Client: The target is an HxlR-family transcriptional regulator from Bacillales, and the binder is a nanobody. What is the site like?

Target sequence: MTIEERENIKITLDKVCGKWKAVILMELVGKTLRFSEIKQQLQQINHQTLIKQLKELEHDGLVLRHAYAVVPPKVEYSLTGYGESLESLLRELEKWGREHKMKMEEEGKSSSGSSGC

Starting nanobody: QVQLQESGGGLVQPGGSLRLSCAASGFTFSIYDMSWVRQAPGEGREWVSYIIGRRGTAYYADSVKGRFTIARDNVKNTLYLLMDSLKSDDTAVYYCARADIFKTDISSLSSFDVWGQGTQVTVSS

Consultant: The site spans helices, strands and loops, and includes several acidic side chains, along with a leucine and a histidine on a strand. Every structure and outcome here is a computed prediction, and none is a measurement. Residues are numbered sequentially along each chain, without an antibody numbering scheme. Each mutant is compared with the template, the best design so far.

Client: What does T57→P in the nanobody's CDR2 do?

Consultant: Predicted binding is stronger, so this becomes the template. T57 only grazes target T32, while P57 grazes both T32 and S78. Binder R54 stops packing against target S85, and binder R55 against target G30 and E84. These contacts don't explain the gain, but proline restricts the backbone and may steady a useful loop shape.

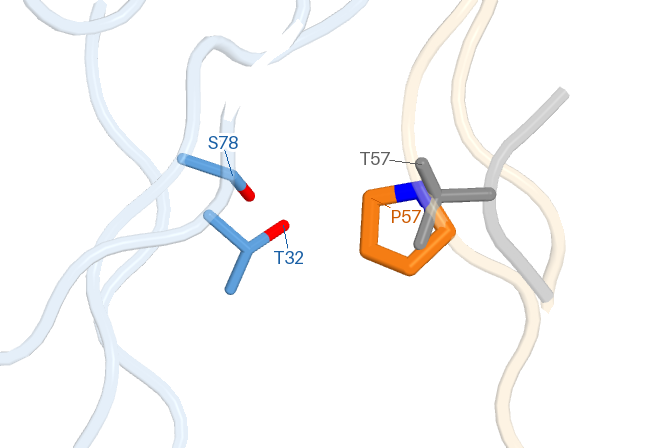
T57→P is shown near target T32 and S78, with the old side chain gray, the new one orange and target residues blue. These views use one predicted model apiece and draw its polar contacts as dashes; a bond that most other predictions lack is treated as absent in the text.

Client: And I52→T in the same loop?

Consultant: This mutant is predicted to bind more tightly and is carried forward. I52 rests against target T80, whereas T52 just brushes target L64 and L79. Binder P57 now packs against target S78, and binder T104 against target L64, although binder R55 loses its backbone hydrogen bond to target E84. The smaller, more polar side chain may let the loop settle differently.

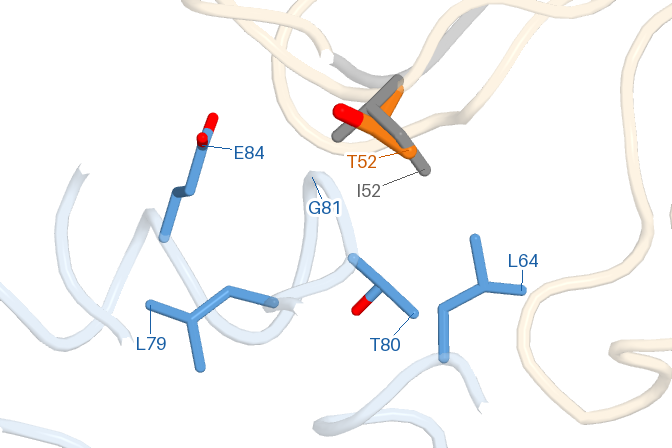
I52→T is shown with target L64, L79, T80, G81 and E84.

Client: What about R54→K together with R55→Y, also in CDR2?

Consultant: The pair makes predicted binding stronger, and both mutations join the template. Each arginine forms a salt bridge with target E87, and both bridges go. K54 keeps the backbone hydrogen bond to target E84. Y55 lies against target V29, G30, E84 and E87, hydrogen-bonds to E87 and restores the backbone bond to E84. Binder T104 shifts its packing from target L64 to E58. Tyrosine's broad ring and polar tip plausibly suit this partly acidic patch, but neither mutation is tested alone, so the credit belongs to the pair.

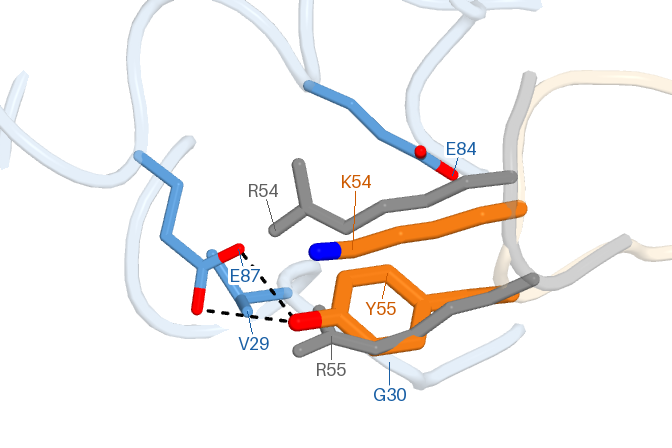
R54→K and R55→Y are shown with target V29, G30, E84 and E87.

Client: How does I106→Q in CDR3 fare?

Consultant: It is predicted to bind more weakly, so the template stays. I106 packs against target L64 and H66. Q106 still touches H66 and adds a hydrogen bond to it, but leaves L64. The new bond probably fails to repay the lost hydrophobic contact and the cost of taking an amide out of water.

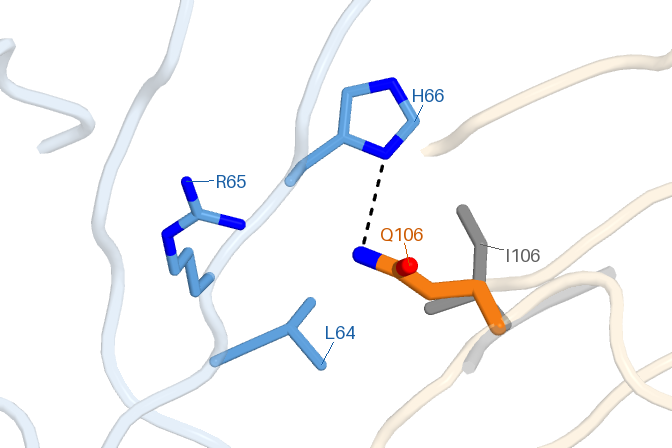
I106→Q is shown with target L64, R65 and H66.

Client: Suppose I106→Q comes with S107→F next door?

Consultant: Predicted binding is about the same, and the pair is not kept. Q106 gives up isoleucine's packing with target L64 and H66 for a hydrogen bond to the backbone of target R65. S107 has no steady contact, but F107 leans on H66. Binder T104 loses its hydrogen bond to target E58. Since I106→Q alone is unfavorable, the aromatic ring may be compensating for it.

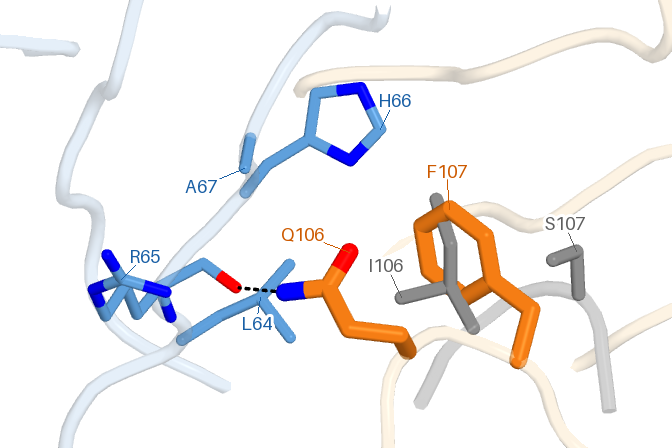
I106→Q and S107→F are shown with target L64, R65, H66 and A67.

Client: What happens with G53→Y in CDR2?

Consultant: Predicted binding is far weaker, and the template keeps glycine. G53 sits lightly against target T80, G81 and E84. The mutant cannot be placed on the target with confidence, so its contacts are unknown. A large ring may not fit there, or the loop may need backbone angles that favor glycine.

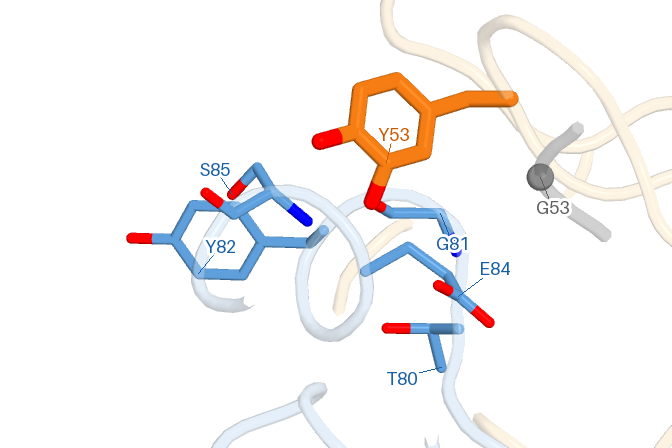
G53→Y is shown with target T80, G81, Y82, E84 and S85.

Client: And S108→D in CDR3?

Consultant: It leaves predicted binding essentially unchanged and is not adopted. Neither serine nor aspartate has a lasting contact with the target, which may be why the added charge matters little. Binder T104 loses its packing against target E58 at no evident cost.

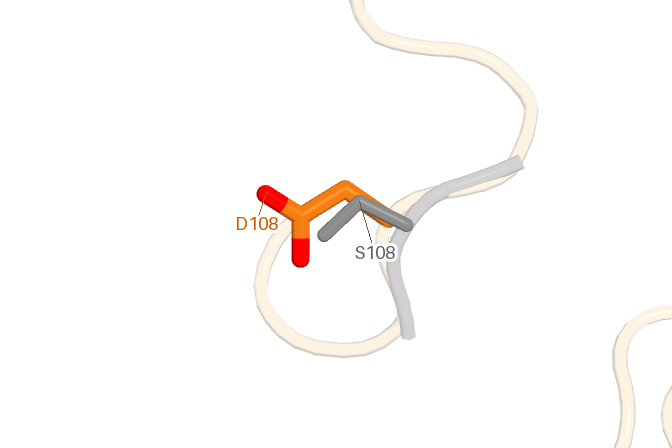
S108→D is shown, with no target residue close enough to draw.

Client: What does I106→Q do alongside F112→Y, also in CDR3?

Consultant: This mutant is predicted to bind more weakly and is set aside. Q106 keeps the packing against target L64, but at target H66 a hydrogen bond replaces packing. Binder position 112 has no steady target contact with either ring. The outcome resembles I106→Q alone, though the effect of F112→Y is not isolated.

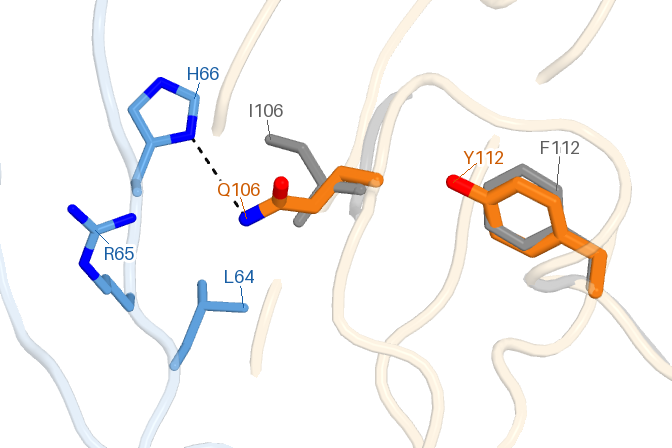
I106→Q and F112→Y are shown with target L64, R65 and H66.

Client: How about P57→I in CDR2?

Consultant: Predicted binding becomes much weaker, so proline stays. P57 packs against target S78, while I57 meets target K31 instead. In CDR1, binder I31 loses its packing with target Y82. Other contacts appear: binder Y50 meets target L64, binder T52 hydrogen-bonds to target E84, and binder K54 packs against E84. Such scattered changes suggest that the nanobody sits differently, perhaps because proline no longer shapes the loop.

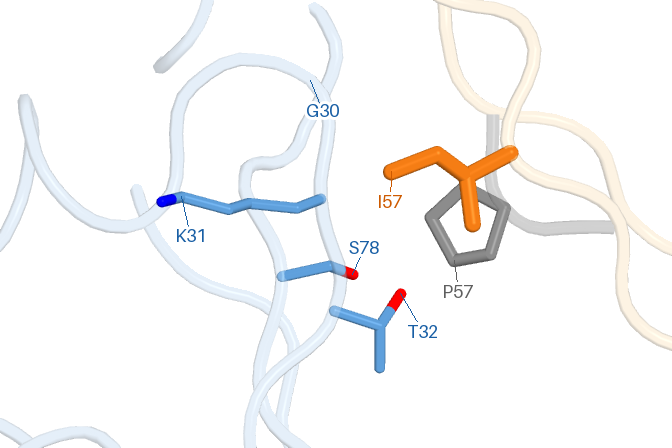
P57→I is shown with target G30, K31, T32 and S78.

Client: What about I106→Q with S111→T, both in CDR3?

Consultant: Weaker binding is predicted, and the template stands. Q106 packs against target L64 and hydrogen-bonds to target H66 and the backbone of R65, but lacks isoleucine's packing with H66. Binder Y50 also gains contact with L64, while binder position 111 has no steady target contact before or after. Extra hydrogen bonds need not make a better design.

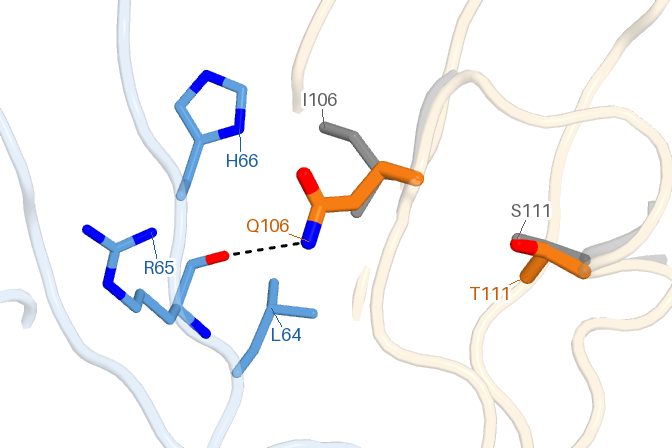
I106→Q and S111→T are shown with target L64, R65 and H66.

Client: And S111→T by itself?

Consultant: Predicted binding stays about level, so serine remains. Neither side chain makes a steady target contact. This points to glutamine as the likely cause of the previous mutant's setback.

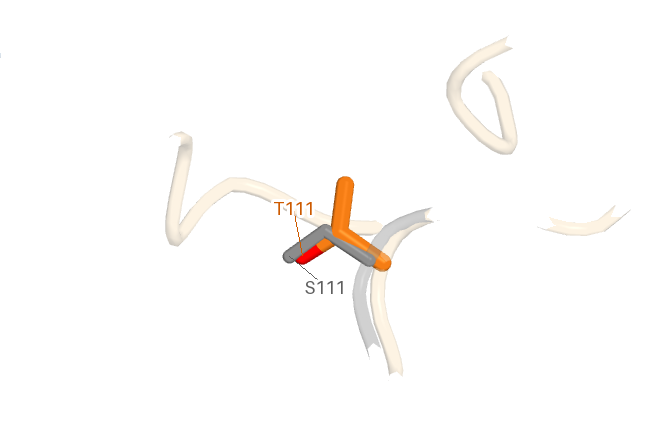
S111→T is shown, with no target residue near enough to draw.

Client: What do G53→S and P57→N do together in CDR2?

Consultant: The mutant is predicted to bind far more weakly, and both mutations are dropped. In the template, G53 brushes target T80, G81 and E84, and P57 rests on target S78. The mutant has no reliable placement, so its contacts cannot explain the result. Both positions are sensitive to other substitutions, and either mutation could be responsible.

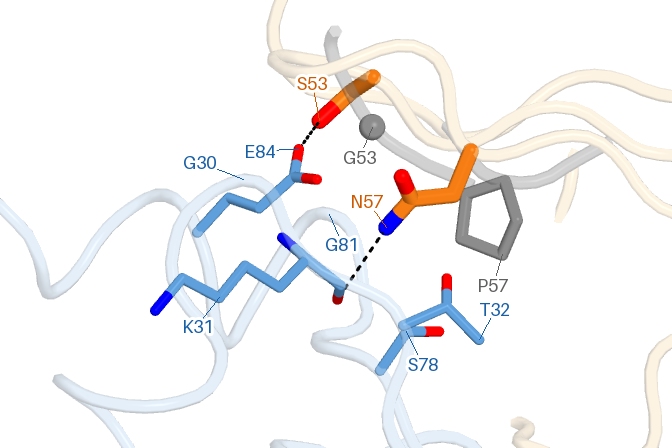
G53→S and P57→N are shown with target G30, K31, T32, S78, G81 and E84.

Client: What comes of A99→K with S107→F in CDR3?

Consultant: There is no clear change in predicted binding, and neither is kept. Binder position 99 makes no steady target contact as alanine or lysine. Unlike serine, F107 rests on target H66, but binder I106 loses its packing with target L64 and H66, and binder T104 loses its hydrogen bond to target E58. Both mutants containing F107 thus seem to trade existing contacts for a new one.

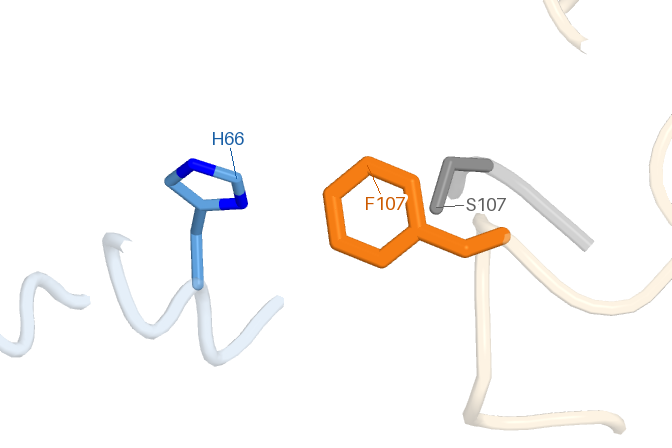
S107→F is shown with target H66.

Client: How does I106→V compare?

Consultant: It is predicted to bind about as tightly as the template, which keeps isoleucine. Both side chains pack against target L64 and H66, so a branched hydrophobic residue one carbon smaller appears sufficient.

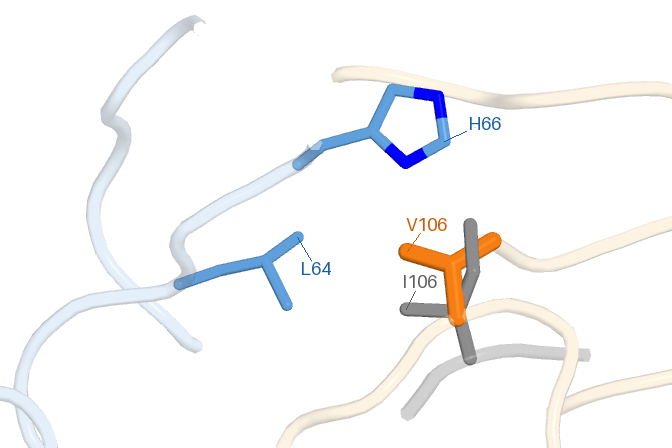
I106→V is shown with target L64 and H66.

Client: And G56→L in CDR2?

Consultant: Much weaker binding is predicted, and glycine stays. G56 grazes target L79 and E84, whereas L56 finds no lasting contact. Binder Y55 loses its backbone hydrogen bond to target E84, and binder P57 leaves target S78. Binder Y50 does gain packing with target L64, and binder K54 a salt bridge with target E87. Leucine may distort the loop and displace its neighbors.

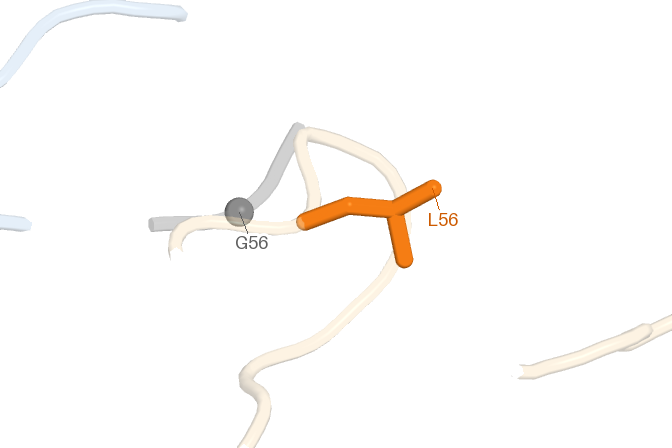
G56→L is shown, with no target residue close enough to draw.

Client: Which design is best overall?

Consultant: The template carrying I52→T, R54→K, R55→Y and T57→P. Its predicted binding is far stronger than the starting nanobody's, with moderate confidence in the modelled interface.

Final nanobody: QVQLQESGGGLVQPGGSLRLSCAASGFTFSIYDMSWVRQAPGEGREWVSYITGKYGPAYYADSVKGRFTIARDNVKNTLYLLMDSLKSDDTAVYYCARADIFKTDISSLSSFDVWGQGTQVTVSS

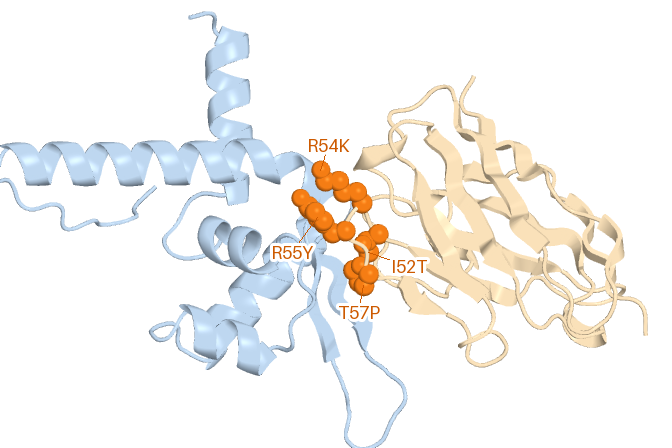
The final complex is shown with the target pale blue, the binder pale orange and the side chains that differ from the start as orange spheres.

Client: So what does this target want from a binder?

Consultant: In CDR2, the predictions favor threonine over isoleucine at 52, proline at 57 against target S78, and K54 with Y55 over two arginines near target E84 and E87. In CDR3, they favor isoleucine or valine at 106, against target L64 and H66.

Binder I31 and I101 against target Y82, D33 at target T80 and G81, Y59 at target L64 and H66, F102 at target D60, and T104 at target E58 complete the modelled interface, though no alternatives are tested there.

The predictions argue against bulky replacements for binder G53 or G56, against giving up P57, and against glutamine at 106. The mutations at binder positions 99, 107, 108, 111 and 112 bring no predicted gain over the template.